Designing a minibinder against HlyU

This site on HlyU, a transcriptional activator from Pseudomonadota, mixes nonpolar side chains with charged groups and polar backbone. A binder has to cover the greasy surface while giving partners to the polar groups it takes out of water. All structures and outcomes here are computed predictions, not laboratory measurements.

Target sequence: MSLFSKLFGGASGRAKTPEAEPEEYKGFAIHPAPIEESGRWRVAARIEKQVDGEDKVHQLIRADTLDSRDAATEASVNKAKQMIDEQGERLFG

Starting 63-residue minibinder: SEERREYYEALVKIQDLKFKYQRNGKDREAYRLAKKILPLLLSKNEKKRKEAIKFVKSLFKNQ

Here is the predicted structure of the unmutated complex.
Amino acid sequence: MSLFSKLFGGASGRAKTPEAEPEEYKGFAIHPAPIEESGRWRVAARIEKQVDGEDKVHQLIRADTLDSRDAATEASVNKAKQMIDEQGERLFG
Amino acid sequence: SEERREYYEALVKIQDLKFKYQRNGKDREAYRLAKKILPLLLSKNEKKRKEAIKFVKSLFKNQ
Repeated sequence: MSLFSKLFGGASGRAKTPEAEPEEYKGFAIHPAPIEESGRWRVAARIEKQVDGEDKVHQLIRADTLDSRDAATEASVNKAKQMIDEQGERLFG
Repeated sequence: SEERREYYEALVKIQDLKFKYQRNGKDREAYRLAKKILPLLLSKNEKKRKEAIKFVKSLFKNQ
């Protein structure tokens, strides 16, 4: 369940956000979570890491949309990896 | 809906600016975005969210 669905109470977000297996990358867990918008899929992911015993979460959301959920899922993972490479744990701050 | 799209676009713009500042060693500017603007966009108070969205759109309207 994405944070954005909770903020707007959108039931379609729950139905349209299938759970993909998380990908581990440099100690981060990447949960791709593309968002359906008007027949396209916005690139988005939940990025998690346990830091000092605390679960830290970043809700990555991008301007990019693609015609296919599978393509957006792949793009979401790739963008998340890029952000982890650039920011490391500063992603959470 | 149009409001949801405007909200996502505002979030994207602020996240990109925060990351740009962090990438360029401008930590004070990134901190300001993370502590002053992002909490308003993520607020449960609809008026605060709408005001934050308008502020972000105004900030980037010449982009």

Each variant is made from the best design so far and compared with it. Residues belong to the binder unless marked as the target's.

1. Y8D/D16E/K18Y is expected to weaken binding. In helix 1, it trades an aromatic ring for an acid, lengthens another acid and replaces a lysine with a ring. Neither this variant nor the starting design docks reliably, so contacts cannot explain the loss. The starting design stays.

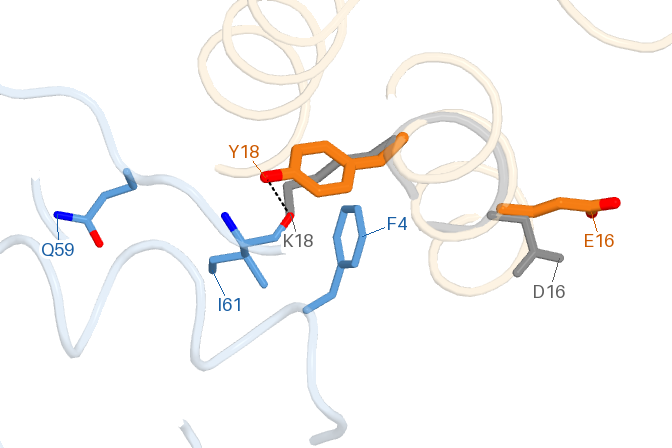
K18Y and D16E near target F4, Q59 and I61, with the old binder laid onto the new pose, old side chains gray, new ones orange and target residues blue. Throughout, dashed lines are the polar contacts of just the one model drawn; the text goes by what most predictions agree on, which may be fewer bonds.

2. Consider R4E/E9D, which is predicted to help binding. The binder now takes a defined position, with D9 forming a salt bridge to target R42, while E4 has no consistent partner. The shorter acid may present its carboxylate better, and removing R4 may ease the approach to a basic surface. Both substitutions carry forward.

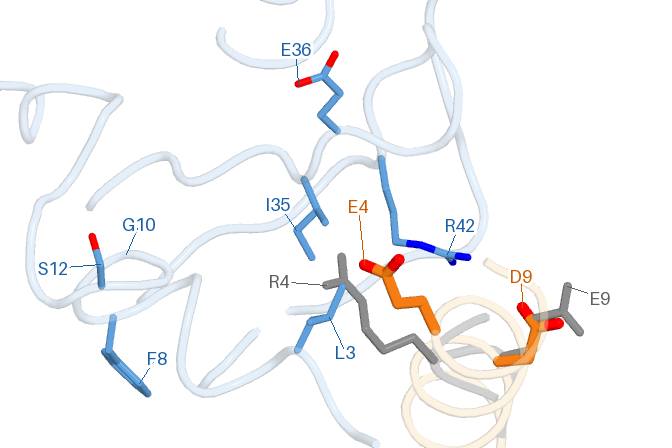
R4E and E9D with target L3, F8, I35, E36 and R42.

3. When R5E/K18F/Q22K/K35L is modeled, the complex is strongly destabilized. Beforehand, K18 hydrogen bonds to the backbone of target L91 and G93, Q22 bonds to target R90, and K35 rests against target G93. Afterward, no reliable placement remains. Nonpolar residues at 18 and 35 may suit the target's polar C-terminus poorly. The variant is dropped.

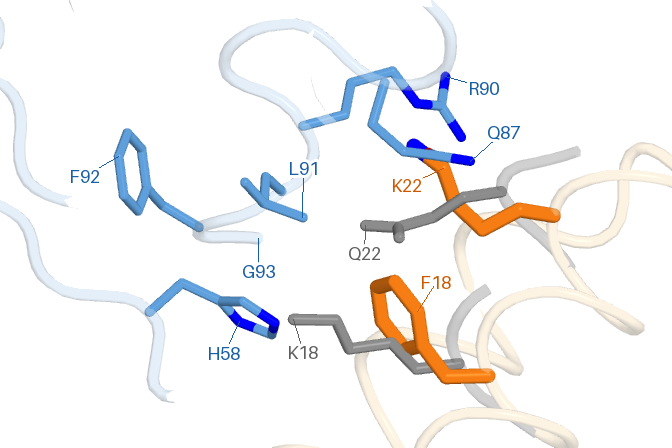
K18F and Q22K laid onto the earlier design's pose, near target Q87, R90, L91 and G93.

4. Introduced into the best design so far, V12A/E29K/P39E produces a predicted gain in binding and is kept. A12 meets target I61, R62 and A63 as valine did, so a methyl group appears sufficient. Positions 29 and 39 stay off the interface. Elsewhere, F19 trades target L60 for target Q87, Q22 gains a hydrogen bond to that glutamine, and K18 loses its bond to target L91.

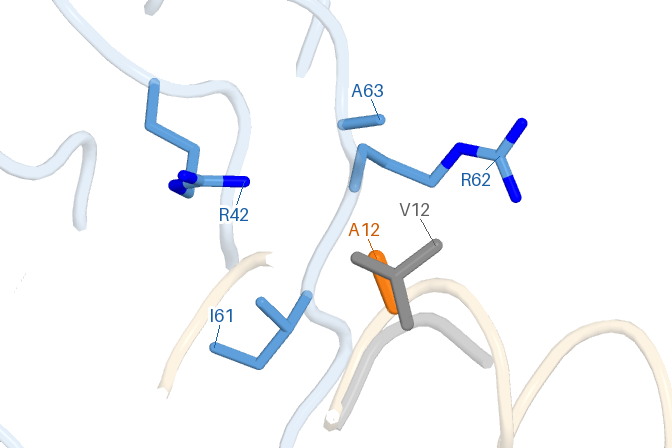
V12A with target R42, I61, R62 and A63.

5. E4R/D9E is expected to weaken binding. Restoring these starting residues swaps E4's packing against target F4 for a glancing contact with target L7, and reduces the salt bridge with target R42 to a light touch. Since glutamate keeps the charge, geometry may matter at position 9. E4 and D9 stay.

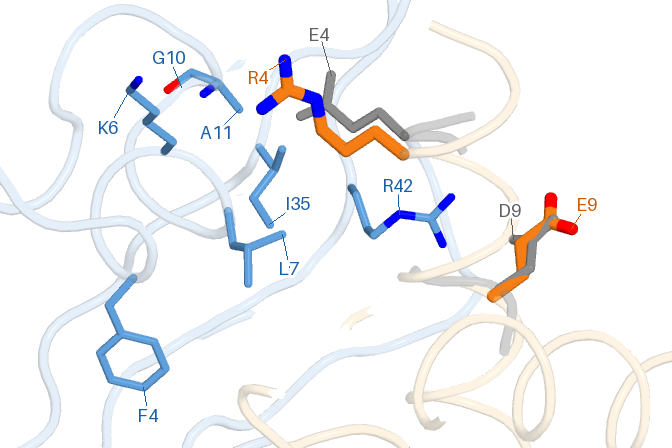
E4R and D9E with target F4, K6, L7 and R42.

6. Take E4H/D16I/F19D, which is predicted to hurt binding badly. It removes the acid paired with target R62 and the ring lying against target H58, M83, Q87 and L91, and alters a residue touching target F4. No dependable complex emerges, plausibly because aspartate is costly to bury beside methionine and leucine. The variant is discarded.

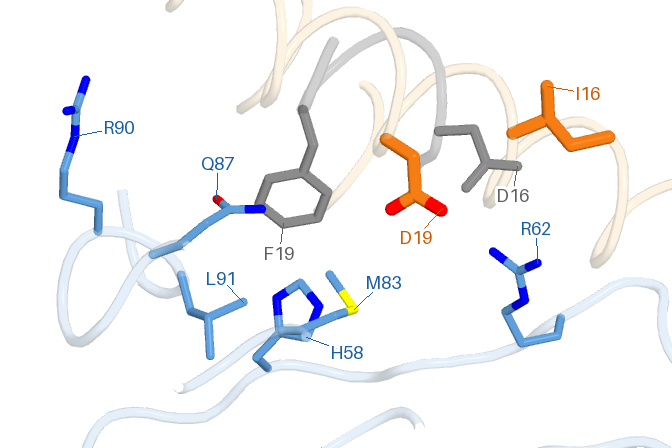
F19D and D16I with target H58, R62, M83, Q87 and L91.

7. When Y7W/Y8F/Q15L/D16Q is modeled, the complex is greatly destabilized and its arrangement becomes uncertain. Beforehand, Y7 covers target F4, L7 and F8, Y8 hydrogen bonds to the backbone of target F4, Q15 bonds to that of target Q59 and I61, and D16 pairs with target R62. Losing the hydroxyl, amide and charge probably undoes this polar network. None is kept.

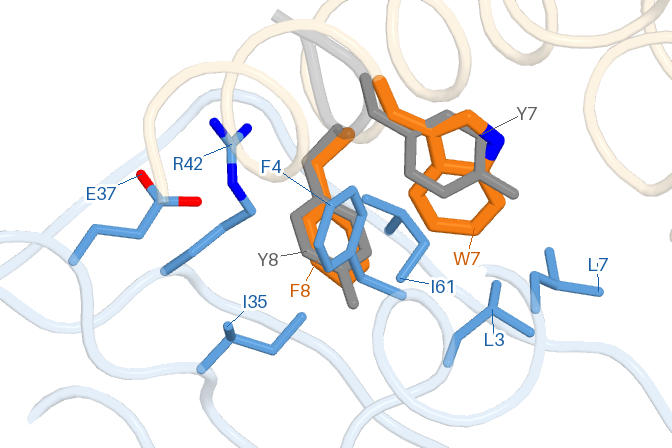
Y8F and Y7W laid onto the earlier design's pose, near target F4, L7, I35, R42 and I61.

8. In the best design so far, L11I/I53L/S58E/F60L produces a computed gain in binding and carries forward. I11 contacts target I61 as leucine did, and the helix 3 positions make no lasting target contact. Y8 picks up target L7, while Y7 leaves target F4 and Q22 loses its bond to target Q87. These shifts do not clearly explain the gain.

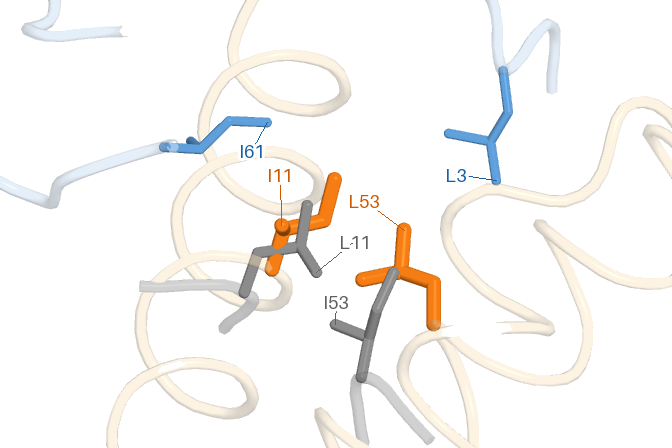
L11I and I53L with target L3 and I61.

9. E3D/Y8S/D9E/R23K is expected to weaken binding sharply. The binder docks differently: S8 bonds to target Q59, whereas Y8 lay across target L7, I35, R42 and I61. The salt bridge to target R42 disappears, as do faint contacts at positions 3 and 23. Y8 and D9 may together orient the helix, and the variant is set aside.

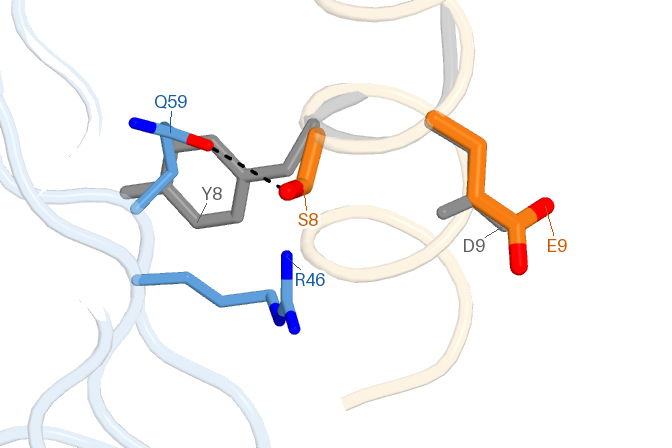
Y8S and D9E near target R46 and Q59, with the old binder laid onto the new pose.

10. Next is Y8A/D9P/I11L/R49V, which is predicted to hurt binding severely and yields no trustworthy placement. Alanine cannot fill the tyrosine's space, and proline removes the partner of target R42 while probably distorting helix 1. The other substitutions affect packing on target I61 and light contacts with target L3 and F4. None carries forward.

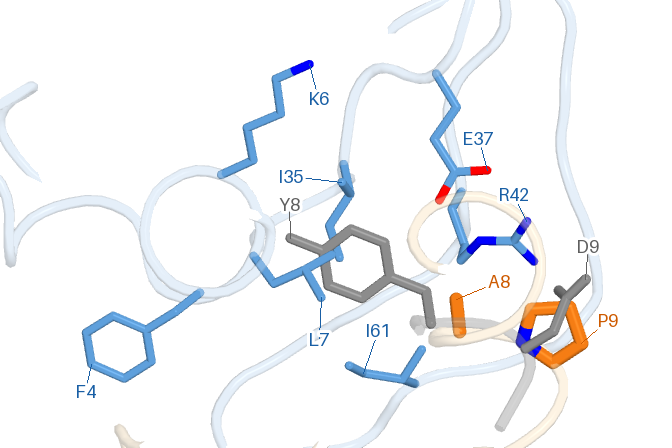
Y8A and D9P with target L7, I35, R42 and I61.

11. When E3H/D9Q/F19Q/Q22M is modeled, the complex is markedly destabilized. Q19 keeps target M83 and bonds to target E86, but gives up the rest of the ring's footprint. M22 leans on target Q87 instead of bonding to the backbone of target R90, neutral Q9 only brushes target R42, and H3 has no regular partner. The new hydrogen bond apparently cannot repay these losses, and the variant is dropped.

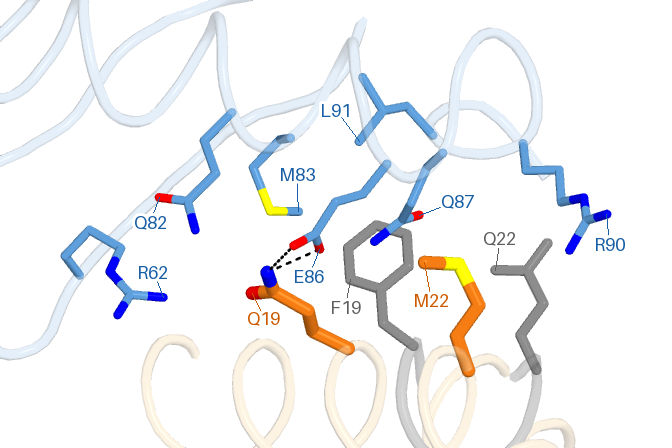
F19Q and Q22M with target M83, E86, Q87, R90 and L91.

12. Added to the best design so far, R5E/Q15E/Q22K/K35L produces a large predicted loss in binding and is discarded. E15 gains a salt bridge to target R62 but loses the backbone bond to target Q59, probably because a carboxylate cannot donate a hydrogen bond. E5 puts negative charge beside target E37. Positions 18, 22 and 35 release target R90 and G93, and F19 slips off target H58 and L91.

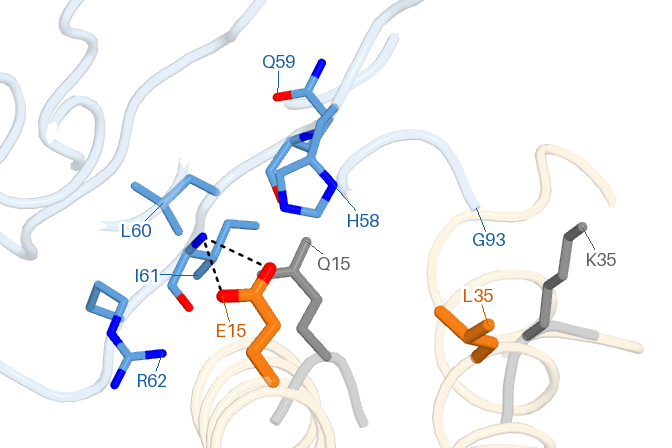
Q15E and K35L with target Q59, I61, R62 and G93.

13. Y8F/D9E/A12V/K18H is expected to weaken binding greatly. F8 keeps target I35 and R42 but loses target L7 and I61, and E9 again fails to bridge to target R42. V12 adds target I61, H18 preserves the bond to target G93, and Q22 and K35 gain contacts, so positions 8 and 9 are the likelier causes. The variant is not kept.

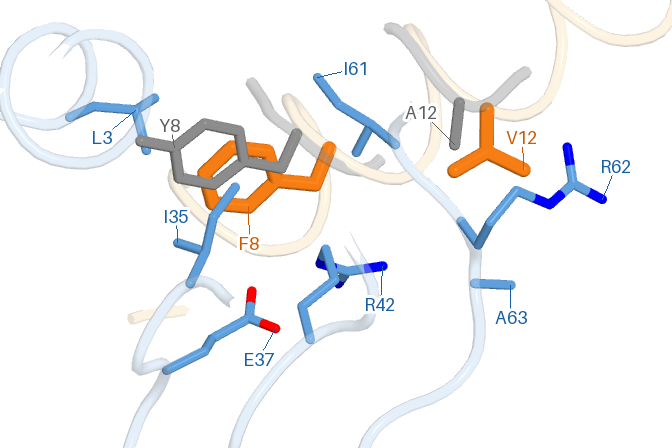
Y8F and A12V with target I35, R42, I61, R62 and A63.

14. Consider K13R/L33A/A34L/V56A, which is predicted to help binding. None of these positions holds the target before or after, so contacts offer no explanation. Redistributing nonpolar bulk in helices 2 and 3 might support the binding helix better. All of them carry forward.

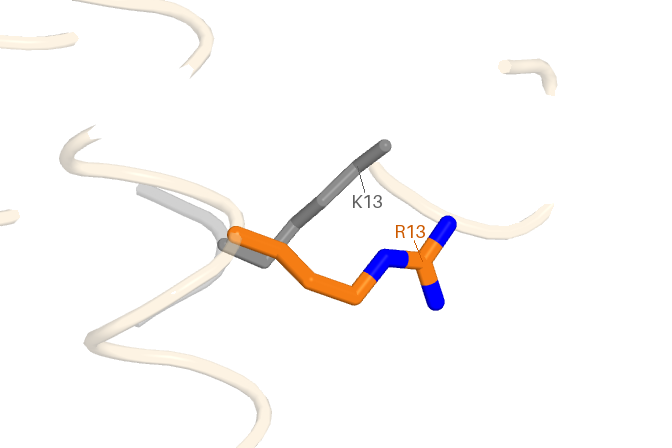
K13R, with no target residue close enough to draw.

15. When E4D/Y7F/Y8S/D9I is modeled, the complex is destabilized. Salt bridges to target K6 and R42 are lost, and S8 bonds to target E37 but leaves target I35 and I61. D4 bonds to the backbone of target L3, and position 7 moves from target L3 to target F4. These new contacts seem insufficient compensation, and the variant is dropped.

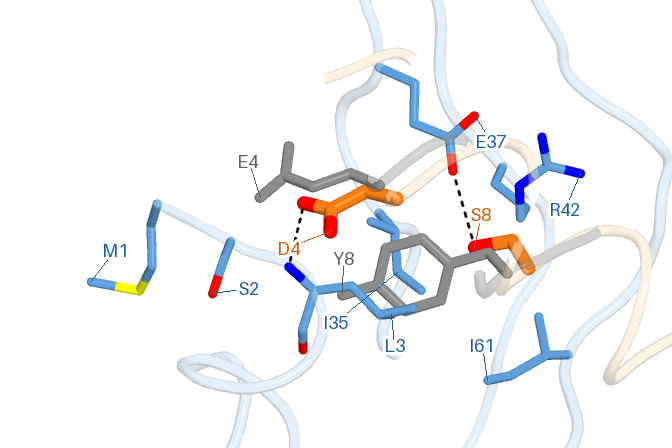
Y8S and E4D with target L3, I35, E37, R42 and I61.

16. Introduced into the best design so far, R32E/L53I produces essentially no net change in predicted binding and is not adopted. Position 32 stays off the interface, while I53 now reaches target F4, and E4, Y7 and L42 gain packing. Added contact need not bring an advantage.

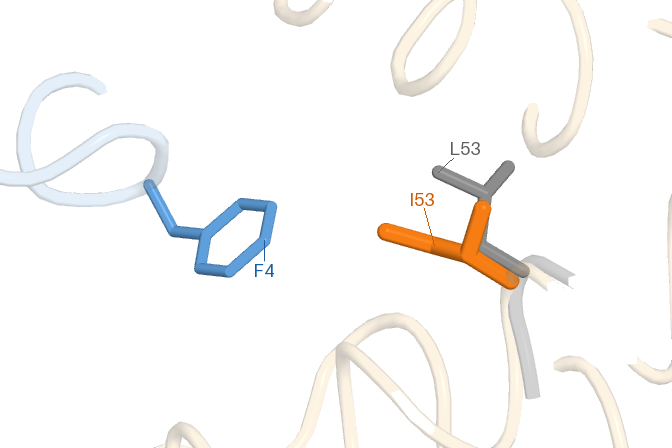
L53I with target F4.

17. E4R/L42K/S43V is expected to weaken binding. R4 lies against target L3, giving up the salt bridge to target K6. K42 trades several faint contacts for target F8, and V43 grazes target F4 as serine did. The charge reversal is a plausible cause, consistent with variant 5. The substitutions are not kept.

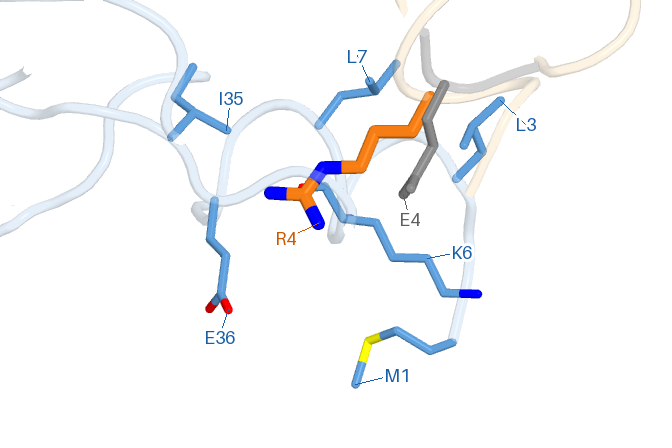
E4R with target L3, K6 and L7.

The best design overall is variant 14, which includes the substitutions of variants 2, 4 and 8. It has a confidently modeled interface and is predicted to bind far better than the start.

Final sequence: SEEEREYYDAIARIQDLKFKYQRNGKDRKAYRALKKILELLLSKNEKKRKEALKFAKELLKNQ

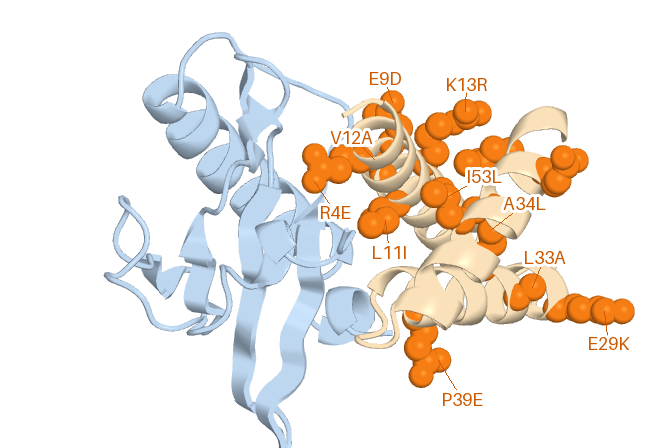
The final complex, with the target pale blue, the binder pale orange and side chains that differ from the start as orange spheres.

The predictions favor an interface carried by helix 1, although substitutions always come in groups, so individual preferences are inferences. Acids face the target's bases: E4 meets target K6, D9 target R42, and D16 target R62. Aromatic rings supply broad packing, with Y8 on target I35, R42 and I61, and F19 on target H58, M83, Q87 and L91. Between them, nonpolar I11 and small A12 cover target I61 through A63.

Where the target offers backbone, the predictions favor hydrogen bond donors: Q15 for target Q59 and I61, K18 for target G93, and Q22 for target R90. At the edges, K35 rests on the target's C-terminus, while E3, Y7, K44 and R49 meet its N-terminal segment.

The predictions disfavor replacing Y8, even with phenylalanine, or D9, even with glutamate. They also argue against arginine at 4, polar residues at 19, an acid beside target E37, and loss of the donors that meet the target's backbone.